# Edits to a minibinder against a LysR family transcriptional regulator

The target was a LysR family transcriptional regulator from Alphaproteobacteria.

Target sequence: MSKYPATSVRIDLDETRRLGPGKIRLLELIVEKGSIAAAARGMGMSYRRAWLLTEEVNALFGAPLVSANAGGAKGGAAAVSALGREIVKSYRDVERAASELVEQRIVALVQGAGNQRSSIDTDLSKQ

Starting binder sequence: MKVYWLVVTKENREPRIIEAYEDDEEKLKAQGNILVAESKSLSDILFLREMYLNGEILPDKPQ

Predicted complex (target, then binder):
Amino acid sequence: MSKYPATSVRIDLDETRRLGPGKIRLLELIVEKGSIAAAARGMGMSYRRAWLLTEEVNALFGAPLVSANAGGAKGGAAAVSALGREIVKSYRDVERAASELVEQRIVALVQGAGNQRSSIDTDLSKQ
Amino acid sequence: MKVYWLVVTKENREPRIIEAYEDDEEKLKAQGNILVAESKSLSDILFLREMYLNGEILPDKPQ
């Protein structure tokens, strides 16, 4: 499968609280790497910015999704709660389902539109 | 030393990427920029730009 068309999902929990692929990626990296600092490096984000983002993530659902402890000189260990892991799984399930519908219902339209637009190399003066 | 800065202005909320030094934060602010993020990696700053456009991160506020 090509990487395109690609489906991105944003869930607006209210006017200011948003859950999208960026916050989900942060949570996934914390699970994988065990610290906010390492997750930040995986996203190319400063530690300060990642810390602020985890505070925002922890405000989304009325319970902390990320816990972090001072782990010593190298920065603290971090973990994602059971709720946080379920949110990540649910988000990726929704994203996958939407992508499947795009493949089933929209791909022919996108591929056809793209192919028709690609015919711009036709030389009308010689045809 | 050199990094990519993601910035907006009060007049133009469309984000821009500026290559500058890590310690240019105050210089960028003096030019009227509001800082959103910084990264040494172009691919990473582009992802952070998408996060901003998606409303997942906000510009820094002066405190």

All structures, and all verdicts on whether an edit strengthened, weakened or maintained binding, came from computation rather than measurement.

Variant 1. The starting binder received E38Q, N54K and D60E. E38, on strand 3, had hydrogen-bonded to target S46, N54 on helix 2 had rested against target R10, and loop residue D60 had formed salt bridges with target R48 and R49. Computed binding went down, and the edits were dropped. No reliable complex emerged, and the loss could not be assigned to any one edit.

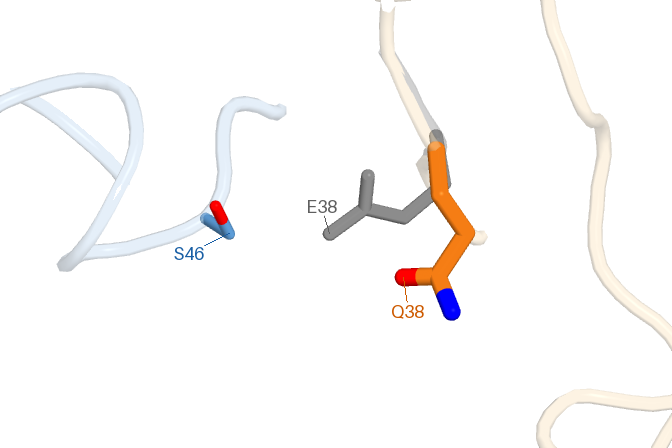
E38Q near target S46, with the old side chain in gray, the new one in orange and the target in blue. Dashes in these pictures mark polar contacts in a single prediction; the text goes by what most predictions agree on, which may be fewer bonds.

Variant 2. E56W, I57M and D60Y altered the binder's loop after helix 2. E56 had hydrogen-bonded to the backbone of target G20, G22 and K23, I57 had grazed target L53, and D60 had paired with the target arginines. Predicted affinity was lower, so the starting design remained the running best. The binding mode was uncertain, but replacing acids with bulky aromatics may have sacrificed useful polar contacts.

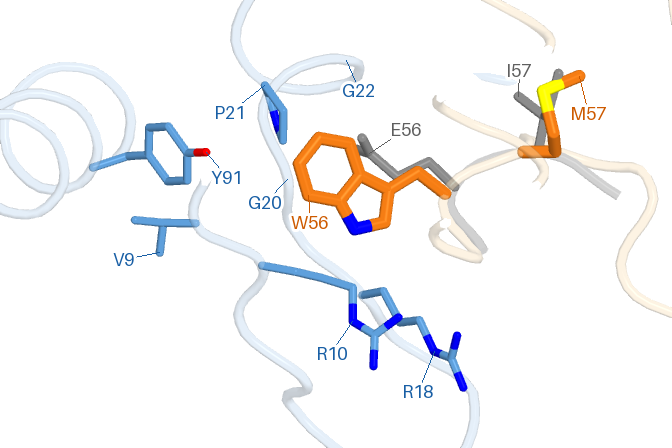
E56W and I57M near target R10, R18 and G20–G22.

Variant 3. F47D and L48M changed helix 2, where F47 had lain against target G22 and M43, and L48 against target M45. The modelled interface deteriorated, and the starting design was retained. The binder could not be placed reliably, leaving the cause unresolved.

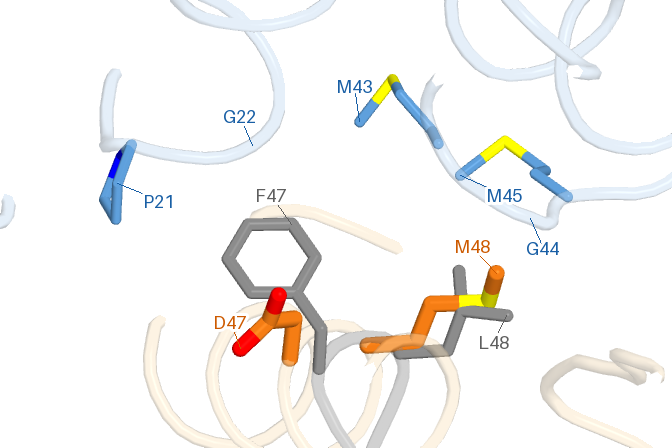
F47D and L48M near target P21, G22 and M43–M45.

Variant 4. F47D and L48M were combined with D44I, which replaced a helix 2 aspartate lying against target M43 and G44. Predicted affinity rose, and this variant became the running best. The binder shifted: I44 met target P21 and R25, M48 covered target M43 and M45, and D47 sat against target G20 and P21 while hydrogen-bonding to the G22 backbone. Binder E38 gained a backbone hydrogen bond with target M43, and binder E50 a salt bridge with target R10. Only D44I separated this variant from the previous one, suggesting that a nonpolar residue at 44 let the other edits settle into a new arrangement.

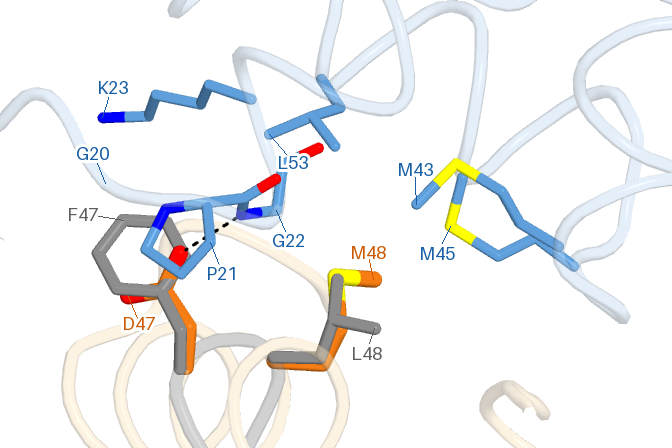
F47D and L48M with target G20–K23, M43, M45 and L53.

Variant 5. P59Y and D60K were made in the loop. The backbone of P59 had hydrogen-bonded to target R48, while D60 by now had no persistent partner. The modelled interface improved, and both edits were carried forward. Y59 kept the backbone bond, hydrogen-bonded to target S46 and nestled against target R48, R49 and L52, whereas K60 made no lasting contact. Binder I57 also engaged target R49. Tyrosine probably suited this site because its ring could lie along arginine side chains while its hydroxyl reached a polar partner.

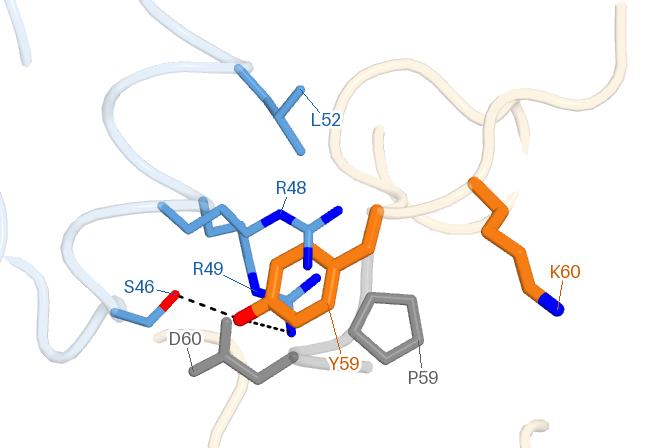
P59Y and D60K with target S46, R48, R49 and L52.

Variant 6. Y59P restored proline in place of the tyrosine contacting target S46, R48, R49 and L52. Predicted affinity fell sharply, and Y59 was kept. No dependable binding mode remained. Because K60 was still present, this reversal pointed to tyrosine as the source of the preceding gain.

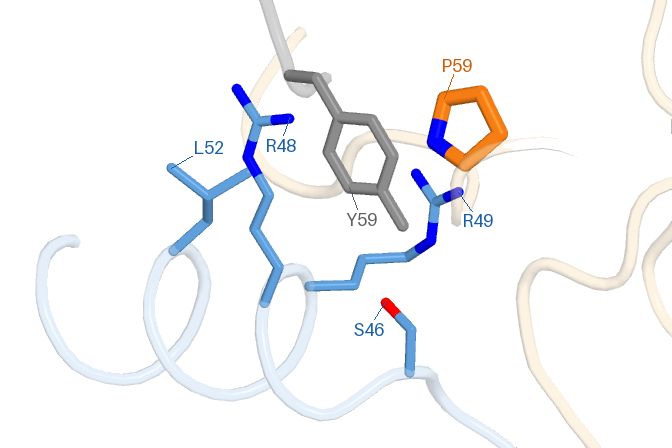
Y59P near target S46, R48, R49 and L52.

Variant 7. E50D, E56K and I57G were introduced together. Binder E50 had formed a salt bridge with target R10, binder E56 had formed one with target K23 while lying close to the target's own E56, and I57 had contacted target R49 and L53. Computed binding went down steeply, and the running best stood. The complex was poorly defined. A shorter acid, a reversed charge or the missing isoleucine side chain could each have contributed.

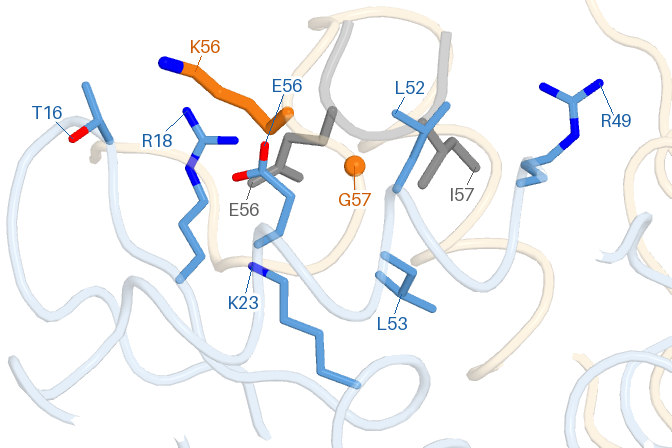
E56K and I57G near target R18, K23, R49, L53 and E56.

Variant 8. V36W enlarged a strand 3 residue that had rested on target R49. Predicted affinity was much lower, and the edit was discarded. The model gave no trustworthy placement, possibly because tryptophan was too large for the space beside the arginine.

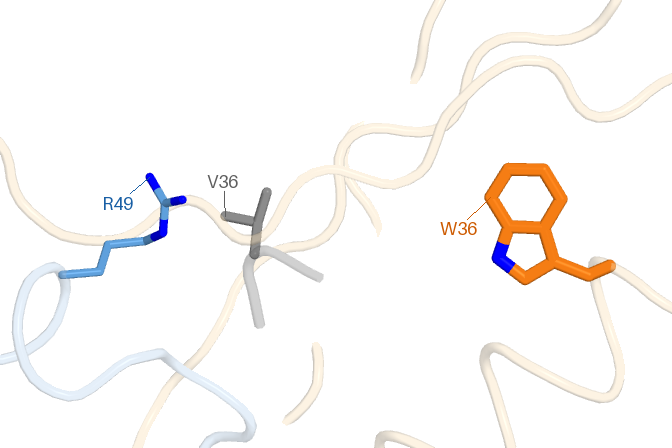
V36W near target R49.

Variant 9. E38K reversed the charge of the strand 3 residue whose backbone bonded to that of target M43. Computed binding went up, making this variant the running best. K38 preserved the bond and added packing against target M43 and G44. The long hydrocarbon portion of lysine probably covered this patch better than glutamate had.

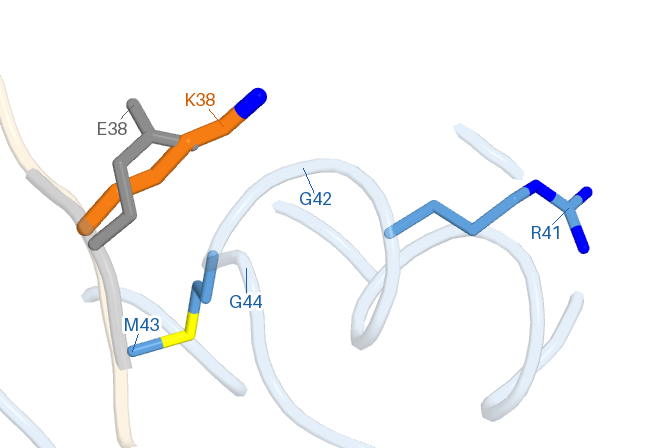
E38K with target R41–G44.

Variant 10. L35D placed an acid on strand 3, where leucine had only brushed target G44 and R49. The modelled interface deteriorated markedly, and L35 was retained. No reliable complex was obtained. Such light contacts did not explain the loss, although aspartate favors strands poorly and may have disturbed the binder's fold.

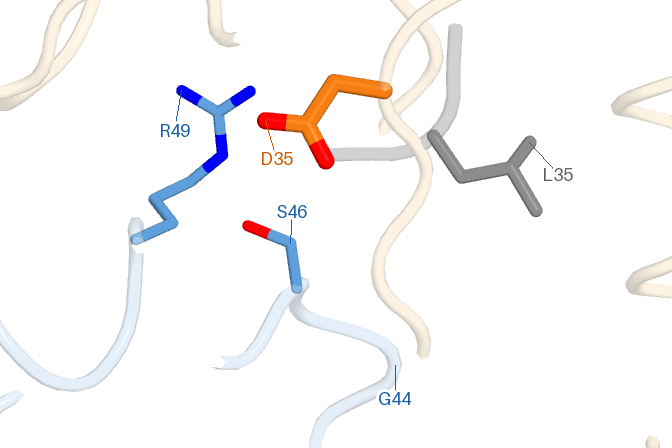
L35D near target G44, S46 and R49.

Variant 11. L58K replaced a loop leucine in marginal contact with target L52. Predicted affinity fell, and the edit was not adopted. K58 formed a salt bridge with target E56, but binder M48 and M51 lost contact with target L53, and binder I57 lost its backbone bond to target R49. These losses apparently outweighed the new charge pair and small gains elsewhere.

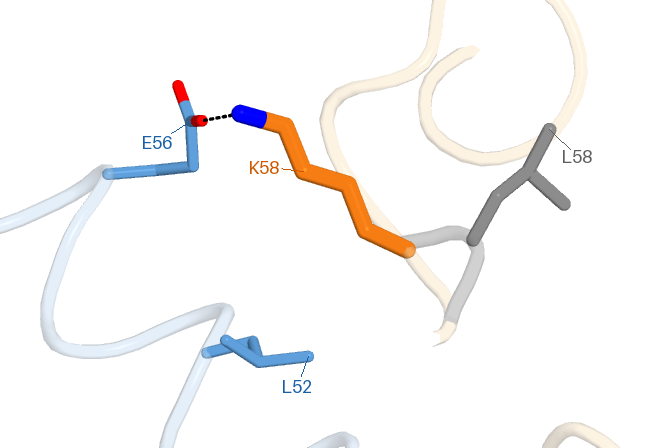
L58K with target L52 and E56.

Variant 12. A37G removed a strand 3 methyl group that had lightly touched target M43, G44 and M45. Computed binding went down substantially, so alanine stayed. G37 remained just as loosely in contact, but binder K38 lost its packing on target M43, M48 parted from target L53, and K61 lost a salt bridge with target E56. Glycine's flexibility may have loosened the strand and its surroundings.

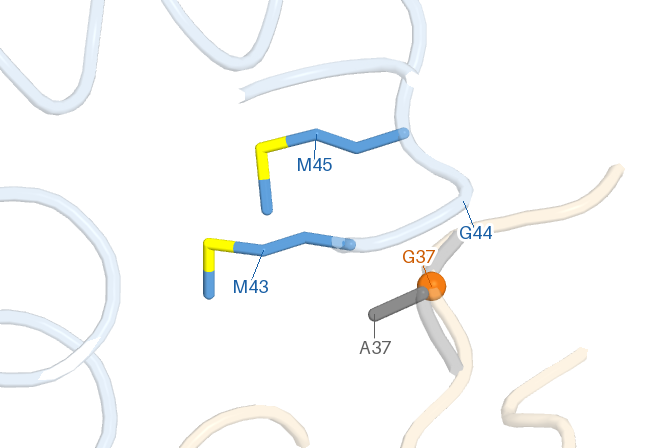
A37G with target M43–M45.

Variant 13. K38P replaced the lysine that lay against target M43 and G44 and shared a backbone hydrogen bond with M43. Predicted affinity was far lower, and K38 was kept. The binder had no well-defined position. Proline lacks a backbone amide hydrogen and restricts the chain, so it probably disrupted this pairing.

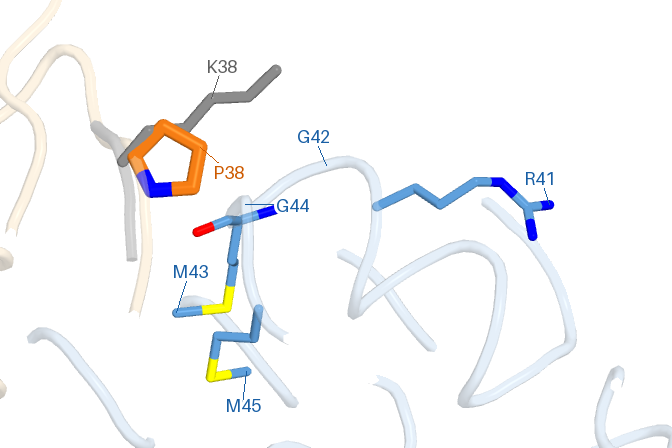
K38P near target R41–M45.

Variant 14. D47E lengthened the helix 2 acid that had contacted target G20 and P21 and bonded to the G22 backbone. Predicted affinity was essentially unchanged, and the running best kept D47. E47 lay against target G20 and G22 and bonded to the backbone of both G22 and K23, while binder E56 and K61 lost their salt bridges with target K23 and E56, respectively. Either acid appeared able to accept hydrogen bonds from the backbone amides at the start of this target helix.

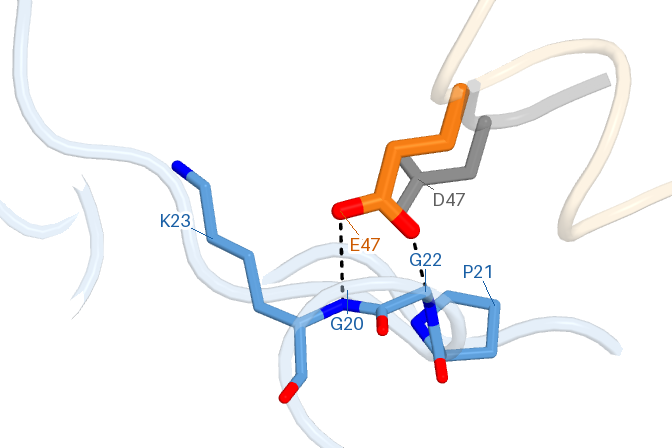
D47E with target G20–K23.

Variant 15. S43E changed a helix 2 serine that had just reached target S8 and P21. Predicted affinity fell steeply, and the edit was set aside. The binding mode could not be established, but a longer, charged side chain may not have fitted this edge of the interface.

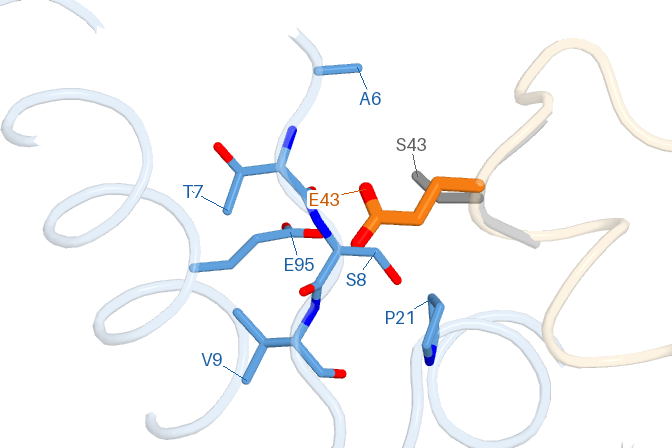
S43E near target S8, P21 and E95.

Variant 16. M51Q altered a helix 2 methionine that had leaned on target K23 and L53. The modelled interface deteriorated severely, and M51 remained. No dependable complex resulted. Glutamine is similar in length, so its polar amide was the likely problem against leucine and the hydrocarbon stem of lysine.

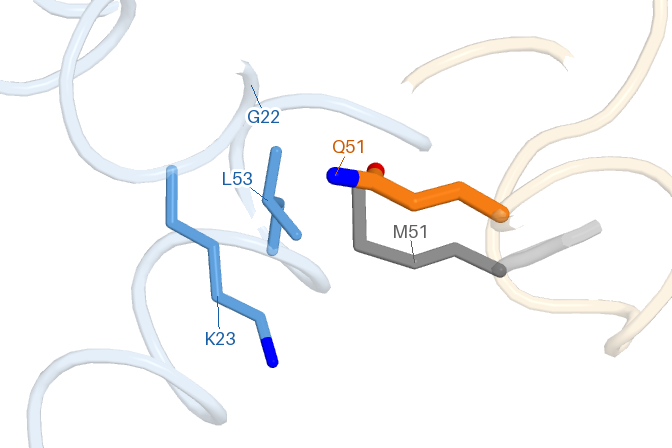
M51Q near target G22, K23 and L53.

Variant 17. K38Q, I44E and D47N were combined. K38 had contacted target M43 and G44, I44 target P21 and R25, and D47 target G20–G22. Computed binding went down by a wide margin, and none of the edits was kept. Placement was unreliable and no edit was isolated, although the return of an acid to position 44 echoed variant 3.

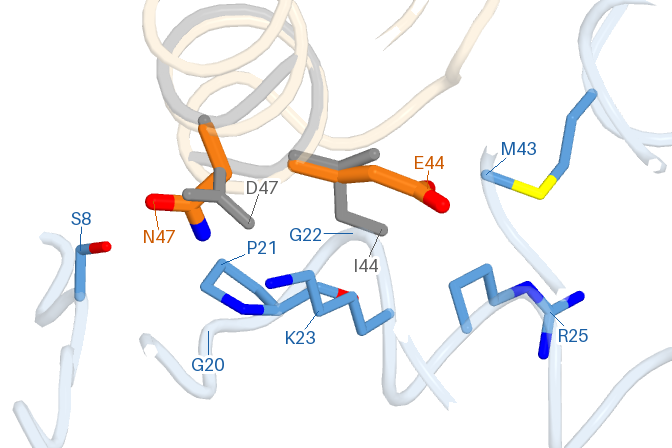
I44E and D47N near target G20–K23, R25 and M43.

Variant 18. L58T put a smaller, polar residue in place of the loop leucine that skimmed target L52. Predicted affinity was higher, and this variant became the running best. T58 only grazed target R49 and L52, and binder K61 lost its salt bridge with target E56. The contacts did not account for the gain.

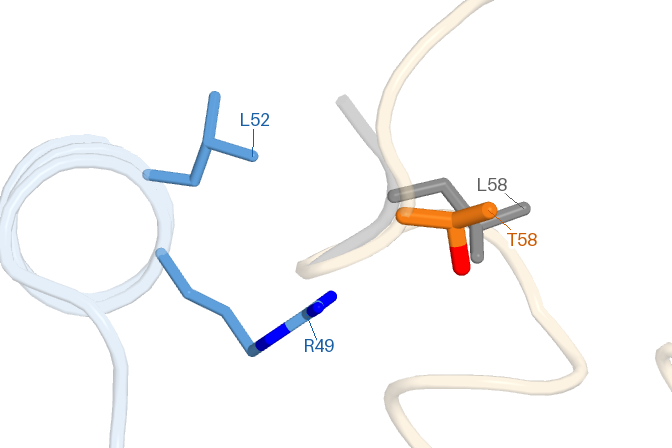
L58T with target R49 and L52.

Variant 18 was the best design overall. It carried E38K, D44I, F47D, L48M, L58T, P59Y and D60K, with a confidently modelled interface and far higher predicted affinity than the starting binder.

Final binder sequence: MKVYWLVVTKENREPRIIEAYEDDEEKLKAQGNILVAKSKSLSIILDMREMYLNGEITYKKPQ

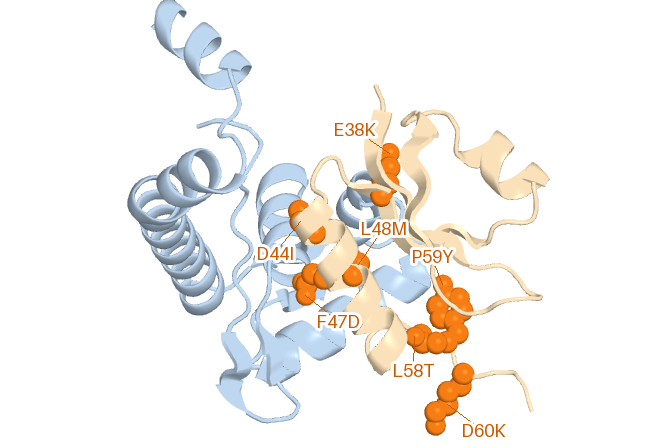
The final complex, with the target in pale blue, the binder in pale orange and side chains that differ from the start as orange spheres.

The predictions favored a largely nonpolar face on binder helix 2, with I44 against target P21 and R25, M48 against target M43, M45 and L53, and M51 against target G22, K23 and L53. Beside these, they favored aspartate or glutamate at 47, facing the backbone around target G22, and a small serine at 43, which in the final model bonded to target S8.

On binder strand 3, they favored leucine at 35, compact V36 against target R49, alanine at 37, and lysine at 38 with its backbone paired to target M43. In the loop, they favored tyrosine at 59 against target S46, R48, R49 and L52, and threonine over leucine or lysine at 58. Binder E56, paired with target R18 and K23, and I57, on target R49 and L53, completed the interface, though neither was tested alone.

The predictions disfavored aspartate at 35, tryptophan at 36, glycine at 37, proline at 38 or 59, glutamate at 43 and glutamine at 51. They also argued against gaining a peripheral salt bridge at the expense of packing on target L53.